Side-chain swaps in an antibody Fv against bacterial PC4

The Fv covered a patch of strands and connecting loops, rich in aspartate and glutamate, on a bacterial Transcriptional Coactivator p15 (PC4) protein. All structures were computer models, and all binding effects were predicted from them, not measured.

Target sequence: MTDIKRNDTEIVRVSKREYKGHEFIDLRIYYQDDEGDYKPTKKGITINPKLVDELIDALKKEKDSAPEKE

Starting Fv: VH: QVQLVQSGAEVKKPGASVKVSCKASGYTFTKYLIHWVRQAPGQGLEWMGRILTNNGETKYAPRLQDRVTMTRDTSTSTVYMELSSLRSEDTAVYYCARPEKLSPRYWGQGTTVTVSS VL: DVVMTQSPLSLPVTLGQPASISCKSSQSLFADYDKNRLNWFQQRPGQSPRRLIYWASKRDSGVPDRFSGSGSGTDFTLKISRVEAEDVGVYYCMQNGNLPFTFGQGTRLEIK

The two are predicted to dock like this:
Amino acid sequence: MTDIKRNDTEIVRVSKREYKGHEFIDLRIYYQDDEGDYKPTKKGITINPKLVDELIDALKKEKDSAPEKE
Amino acid sequence: QVQLVQSGAEVKKPGASVKVSCKASGYTFTKYLIHWVRQAPGQGLEWMGRILTNNGETKYAPRLQDRVTMTRDTSTSTVYMELSSLRSEDTAVYYCARPEKLSPRYWGQGTTVTVSS
Amino acid sequence: DVVMTQSPLSLPVTLGQPASISCKSSQSLFADYDKNRLNWFQQRPGQSPRRLIYWASKRDSGVPDRFSGSGSGTDFTLKISRVEAEDVGVYYCMQNGNLPFTFGQGTRLEIK
Repeated sequence: MTDIKRNDTEIVRVSKREYKGHEFIDLRIYYQDDEGDYKPTKKGITINPKLVDELIDALKKEKDSAPEKE
Repeated sequence: QVQLVQSGAEVKKPGASVKVSCKASGYTFTKYLIHWVRQAPGQGLEWMGRILTNNGETKYAPRLQDRVTMTRDTSTSTVYMELSSLRSEDTAVYYCARPEKLSPRYWGQGTTVTVSS
Repeated sequence: DVVMTQSPLSLPVTLGQPASISCKSSQSLFADYDKNRLNWFQQRPGQSPRRLIYWASKRDSGVPDRFSGSGSGTDFTLKISRVEAEDVGVYYCMQNGNLPFTFGQGTRLEIK
């Protein structure tokens, strides 16, 4: 489990999880509550572990690319 | 009933330190962090930092980080704010506050600190 | 640091009339779940601050319904539908989305 600072009040948590016998990688925004504990938000994605290398390659490609038009 | 009771007024000389206490009651002390906020005479509010009461982890305003220290004592449900190397511009009312919904909600009565030569 | 800019800084109001206070942030306060990290506080003369509004528009319990908050992103407003004598004091907006937390300069509300 790795926490990446998103801003002063939020993190992105990368973790391997299991649900009903299926493993997945969760990338999710967490916020710090009034106790100081990080709580998950509804903003995140899950990734099949078999696709992680493909995601890493995509992230490396986009790191230095020009922004897309939306 | 959530209550935060602060220590009494202080008069200090420049260069000294001050330590203000804030005793919490009416809730589970370790379930809520504590903010410190100060207000110079006739001025607005300045956030100084906050302390996690369960483990003592702190975050301070960058302007004050070299001079402020916050601690807590879970056995007495008390937090402390210490400000060192006092200057005249540190003259202020100092508040502790407990959050609810991620921002300060319950405030202590304030502690007046006067720094004068 | 996020700069919070209030206007007006001085607000004389006739009893029973509405009042409106603007707060603008130097960057967006919009956070998770469509919530804005923007709060309103009232400080009556000689008293500690009192939170009125959190998440830009949610009234704390015990706060009269004549107080309402609105806005999103960078532009926020506190409204008092009918000013009463007990409303005299200084009103502060505060952002809690970035450290350090920062307050507006304050708006002093007076009865004229």

Numbering ran sequentially along each chain, not by an antibody scheme. Binder residues are marked VH or VL, and unmarked residues belong to the target. Each mutant was built on the template, the best design up to that point.

The predicted affinity of VL G97->L/VL L99->F came out ahead of the starting template. In CDR-L3, the new leucine kept the backbone hydrogen bond to T9 and added packing against N7, while phenylalanine preserved the packing and backbone bond with D8. VL R37 gained bonds to T9 and E10, and VL N98 to the D8 backbone, whereas VH R50 released Q32 and VH N54 released E35. Fuller coverage of this stretch may have helped, though neither swap could be credited alone. Both entered the template.

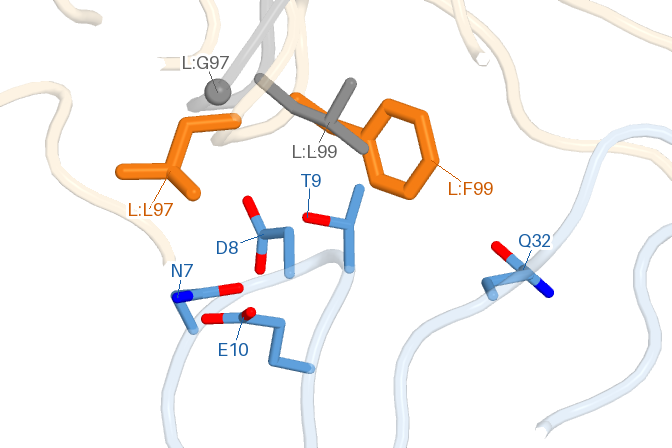
VL G97->L/VL L99->F near N7, D8, T9, E10 and Q32, with old side chains gray, new ones orange and target residues blue. Each close-up shows one of several predicted models, with close polar atoms joined by dashes; only those that persist from model to model count as bonds in the text.

VH L33->H brought a large predicted loss in complex formation. Histidine retained this CDR-H1 leucine's packing and backbone-to-backbone bond with D34 and added another bond to that backbone, while VH K31 gained a backbone bond with E35. These contacts did not explain the loss, although burying a polar ring may have been costly. Leucine stayed.

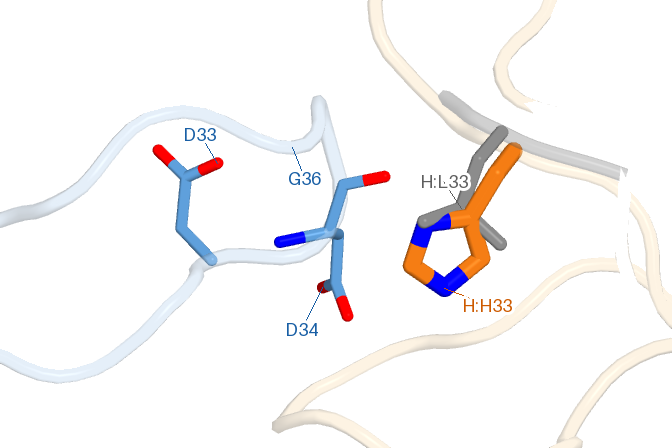
VH L33->H beside target D33, D34 and G36.

The modelled grip of VH L52->D/VL L97->S loosened greatly. The leucines had rested against G36 and N7, respectively, but the mutant could not be placed reliably on the target, so its contacts were unknown. Losing nonpolar surface and bringing a carboxylate to an acidic patch were both plausible causes. Neither swap was kept.

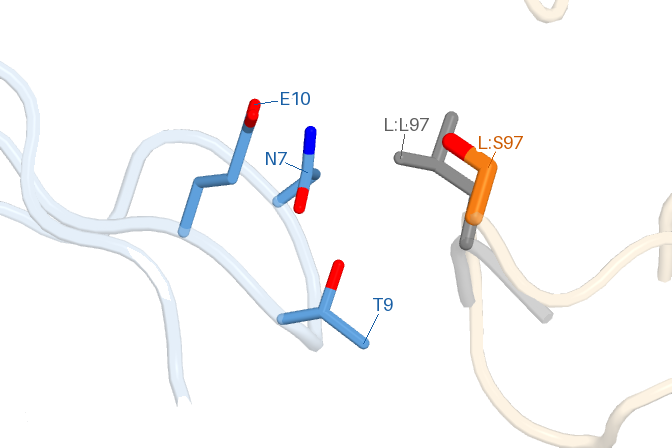
VL L97->S with target N7, T9 and E10.

With VL D32->G, binding was expected to increase over the template. The CDR-L1 aspartate had sat close to E10, one negative charge against another. Glycine removed that charge and made a backbone hydrogen bond to E10, suggesting that a flexible residue with no side chain let the loop settle against the strand. The swap was carried forward.

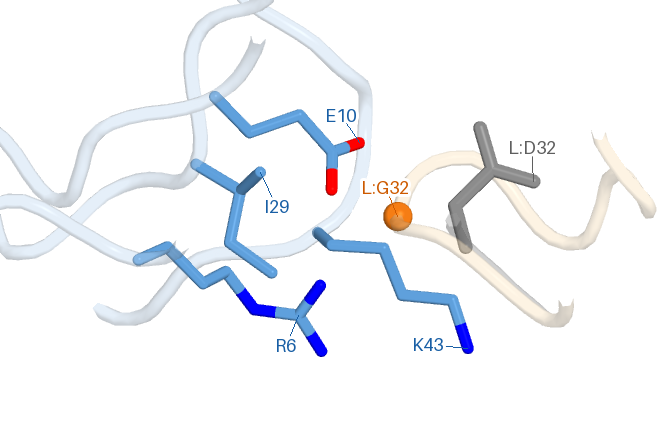
VL D32->G among target R6, E10, I29 and K43.

For VL F101->T, the computed call was worse. The CDR-L3 phenylalanine had lain against T9, whereas threonine found no lasting contact with the target. The shorter side chain probably could not span the gap, and phenylalanine was retained.

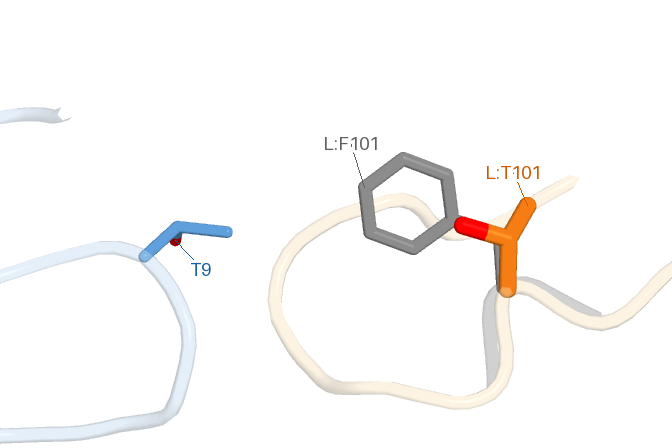
VL F101->T and target T9.

Set against the template, VH N54->R came out about even in predicted affinity. The CDR-H2 asparagine had only grazed E35 and D37, and arginine formed a salt bridge with D37. That attraction may have just repaid the cost of ordering a long side chain and stripping water from the charges. The template was unchanged.

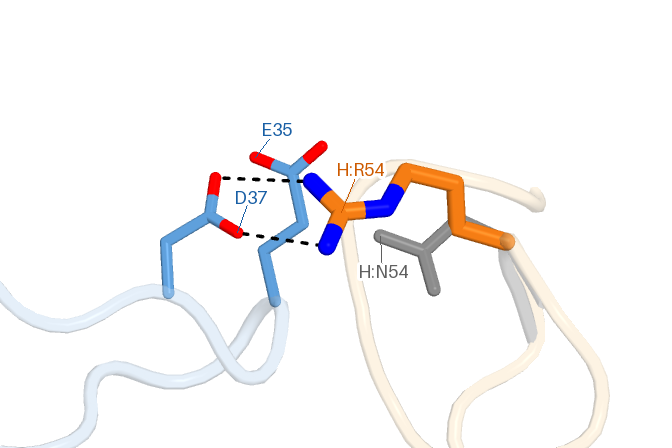
VH N54->R near target E35 and D37.

The modelled consequence of VL G32->L for complex formation was a large loss. Leucine kept the backbone bond to E10 and packed against I29, Y31 and T41. VL Y33 also gained contacts with K42 and K43, and VL F99 with T9. However, the salt bridges from VH K31 to E35 and from VL D34 to K43 disappeared. The added bulk seemed to shift the interface at a price the new packing could not cover, and glycine stayed.

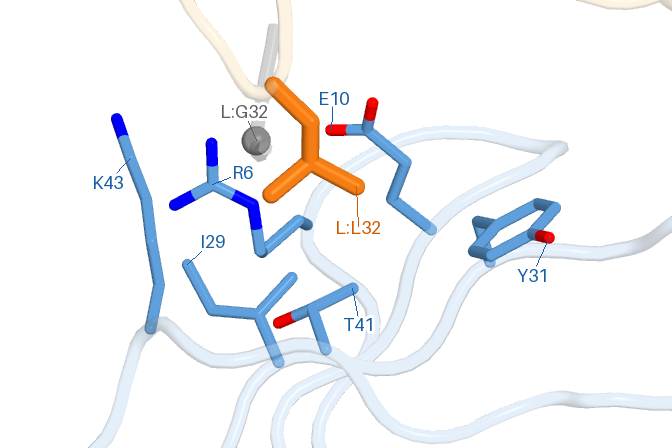
VL G32->L with target E10, I29, Y31, T41 and K43.

The predicted grip of VL G32->I/VL R37->L slackened sharply. Isoleucine held the backbone bond to E10 and leaned on R6 and I29, while leucine gave up the arginine's hydrogen bond to T9 and hardly reached it. VL L97 lost its packing with N7, and VL N98 with D8. This fitted a penalty for bulk at VL 32, but the arginine's removal could have contributed. Both swaps were dropped.

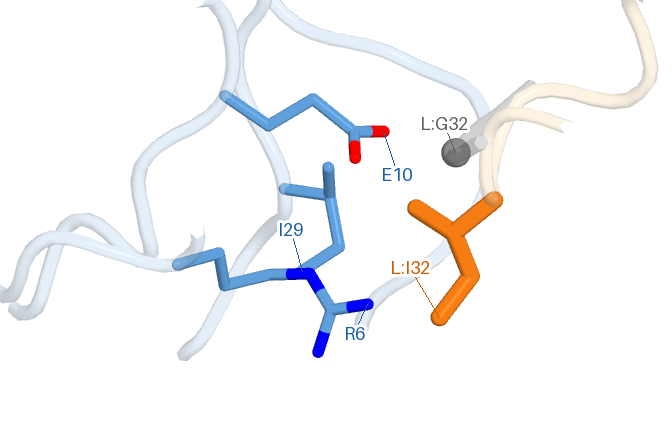
VL G32->I beside target R6, E10 and I29.

Once VH L52->S/VL F99->R was introduced, binding was expected to fall far below the template. Serine lost the packing against G36 and merely brushed E35, although VH L33 now met both. Arginine kept the D8 contacts and added hydrogen bonds to the D8 backbone and Q32. The polar bonds apparently did not make up for the hydrophobic side chains, though the loss could not be assigned to either site. The template stood.

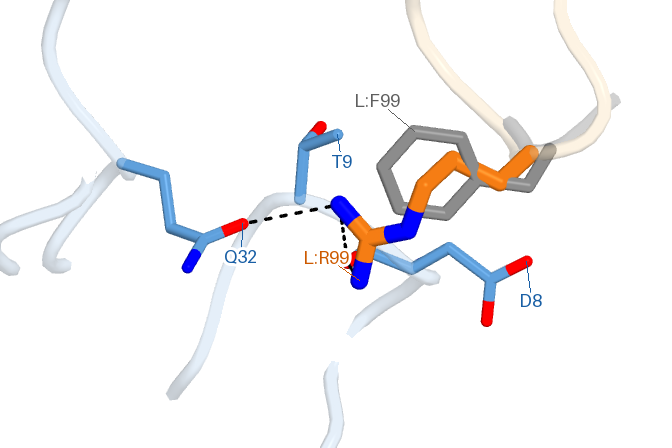
VL F99->R near target D8, T9 and Q32.

VH R50->L/VL N98->H drew a predicted call of worse. The arginine had been at the edge of contact with Q32, and leucine made no consistent contact. Histidine only skimmed N7 and D8, where asparagine had packed against D8 and bonded to its backbone. Elsewhere, VH N54 gained a bond to the E35 backbone, and VH L102 traded Y31 for T9. The weaker hold on D8 was a possible cause, and neither swap was adopted.

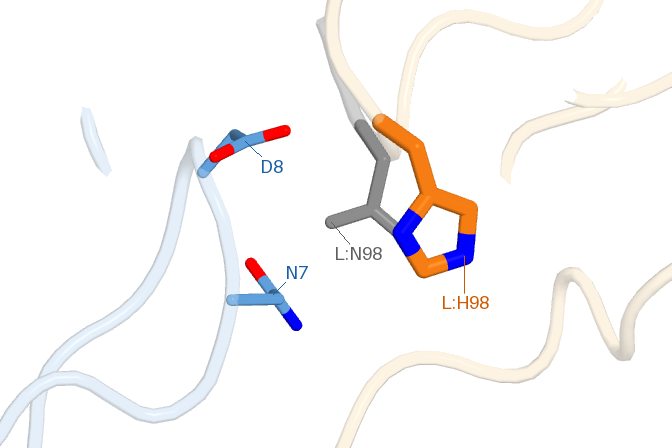
VL N98->H with target N7 and D8.

In computed affinity, VH K31->G/VH L102->F came out behind the template. Glycine gave up the lysine's salt bridge with E35 and scarcely met that loop. In CDR-H3, phenylalanine kept the leucine's packing against Y31 and D33 and its backbone bond to D34, and also lay against D34. The lost charge pair was the more visible explanation, but the larger ring was not tested alone. Both were set aside.

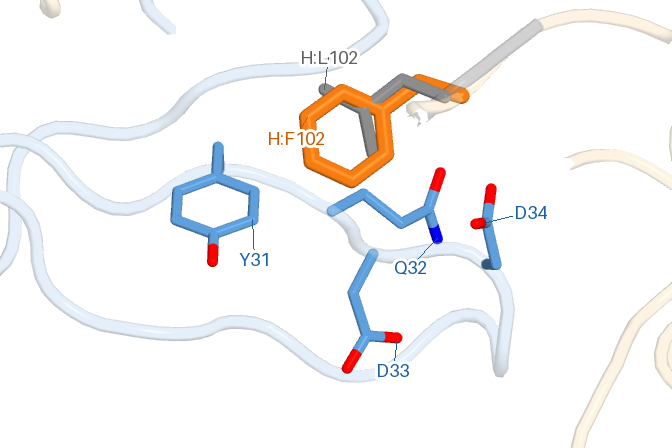
VH L102->F among target Y31, Q32, D33 and D34.

VL L97->Q meant a predicted loss for complex formation. Like leucine, glutamine packed against N7 and made the backbone bond to T9, so the contacts offered no explanation. A nonpolar side chain may simply have been cheaper to bury there. Leucine remained.

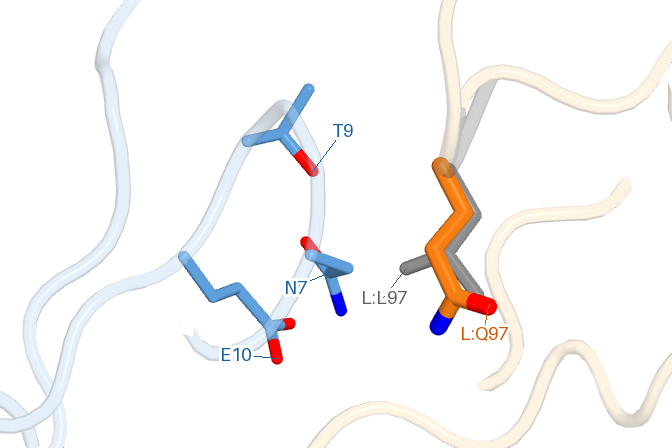
VL L97->Q beside target N7, T9 and E10.

The modelled grip of VL Y33->D tightened. The CDR-L1 tyrosine had packed against T41, while aspartate made only glancing contact with E10, Y31 and T41. No new bond accounted for the gain, although shedding a large ring might have eased the fit of this loop. The swap joined the template.

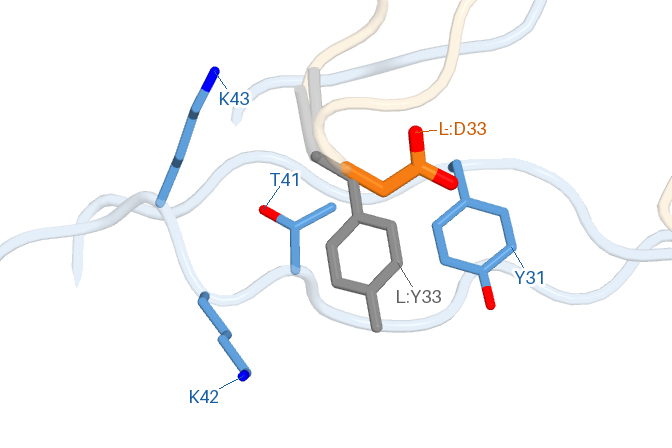
VL Y33->D near target Y31, T41, K42 and K43.

With VH P99->H, binding was expected to decrease steeply. Histidine kept the CDR-H3 proline's packing against D34 and added hydrogen bonds to its side chain and backbone. Yet VH Y32 and VH L33 both lost their packing there, and the VH L33 backbone bond broke. The larger residue probably displaced D34 from its seat against CDR-H1. Proline was kept.

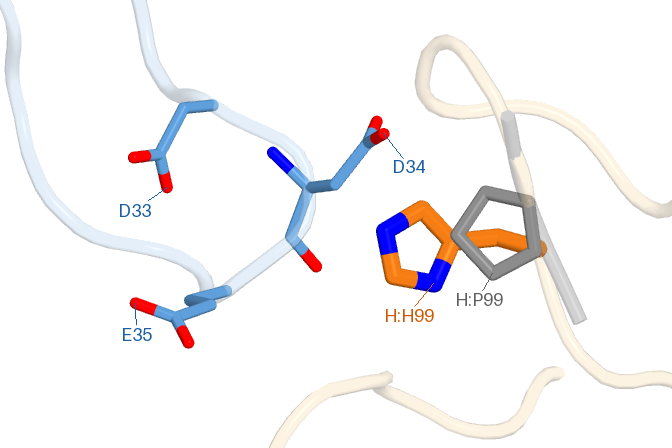
VH P99->H with target D33, D34 and E35.

The computed call on VL N98->K was worse. Lysine lost the asparagine's packing against D8 and its bond to that backbone, keeping only faint contact with N7 and D8, and VL L97 came away from N7. A positive charge near an aspartate seemed no substitute for a short, well-placed amide. Asparagine stayed.

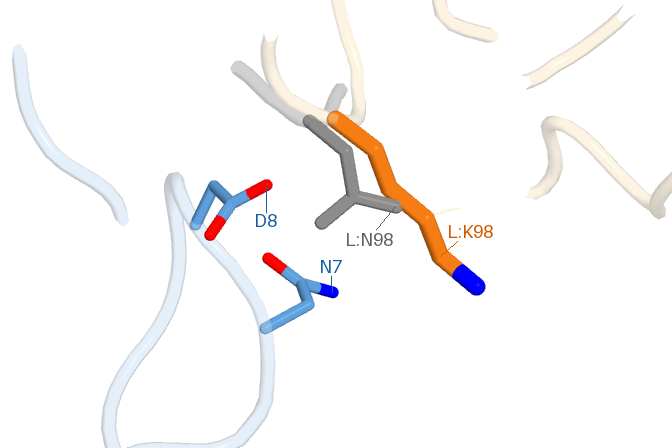
VL N98->K beside target N7 and D8.

The predicted affinity of VH Y32->N came out roughly level with the template. Tyrosine had rested on D34, which asparagine hardly reached, suggesting that this ring contributed little on balance. The swap was not carried forward.

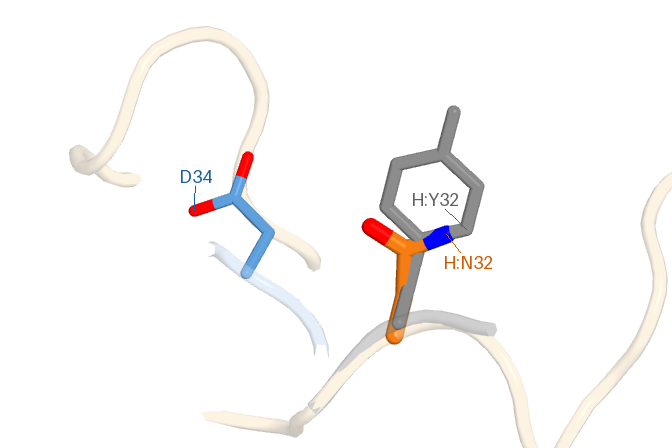
VH Y32->N and target D34.

The best design overall carried VL D32->G/VL Y33->D/VL G97->L/VL L99->F, with VH unchanged. It was predicted to bind far better than the start, and its interface was modelled with confidence.

Final Fv: VH: QVQLVQSGAEVKKPGASVKVSCKASGYTFTKYLIHWVRQAPGQGLEWMGRILTNNGETKYAPRLQDRVTMTRDTSTSTVYMELSSLRSEDTAVYYCARPEKLSPRYWGQGTTVTVSS VL: DVVMTQSPLSLPVTLGQPASISCKSSQSLFAGDDKNRLNWFQQRPGQSPRRLIYWASKRDSGVPDRFSGSGSGTDFTLKISRVEAEDVGVYYCMQNLNFPFTFGQGTRLEIK

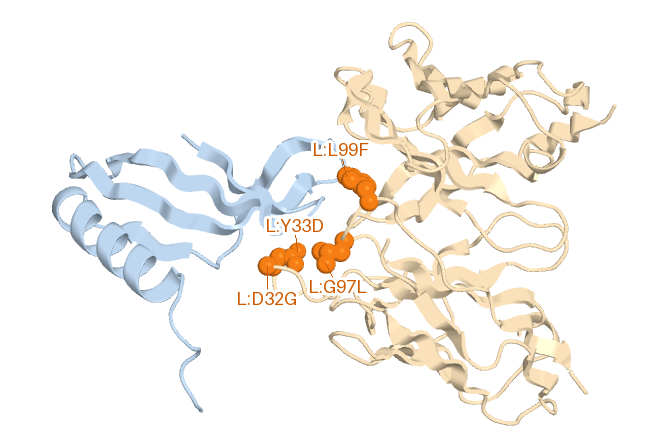
The whole final complex, with the target pale blue, the binder pale orange and side chains that differ from the start as orange spheres.

The predictions favored a binder that held the target's D34 loop and its N7 to E10 stretch through backbone hydrogen bonds backed by nonpolar packing. Around D34, that meant leucine at VH 33 and a compact proline at VH 99, with backbone bonds from VH K101 and VH L102. Leucine at VH 52 against G36, leucine at VH 102 against Y31 and D33, and lysine at VH 31 paired with E35 also appeared preferable, though they were changed only in double mutants. VH 32 and VH 54 each tolerated the swap tried.

Along N7 to T9, the models preferred leucine at VL 97, asparagine at VL 98 and phenylalanine at VL 101 and, less certainly, VL 99. In CDR-L1 they favored glycine at VL 32 and aspartate over tyrosine at VL 33, with VL D34 paired to K43. They disfavored negative charge or bulk at VL 32, histidine at VH 33 or VH 99, and polar replacements for the CDR-L3 hydrophobic residues. Despite the acidic surface, no mutant that added a positive charge improved predicted binding, and extra contacts were a poor bargain when existing ones were lost.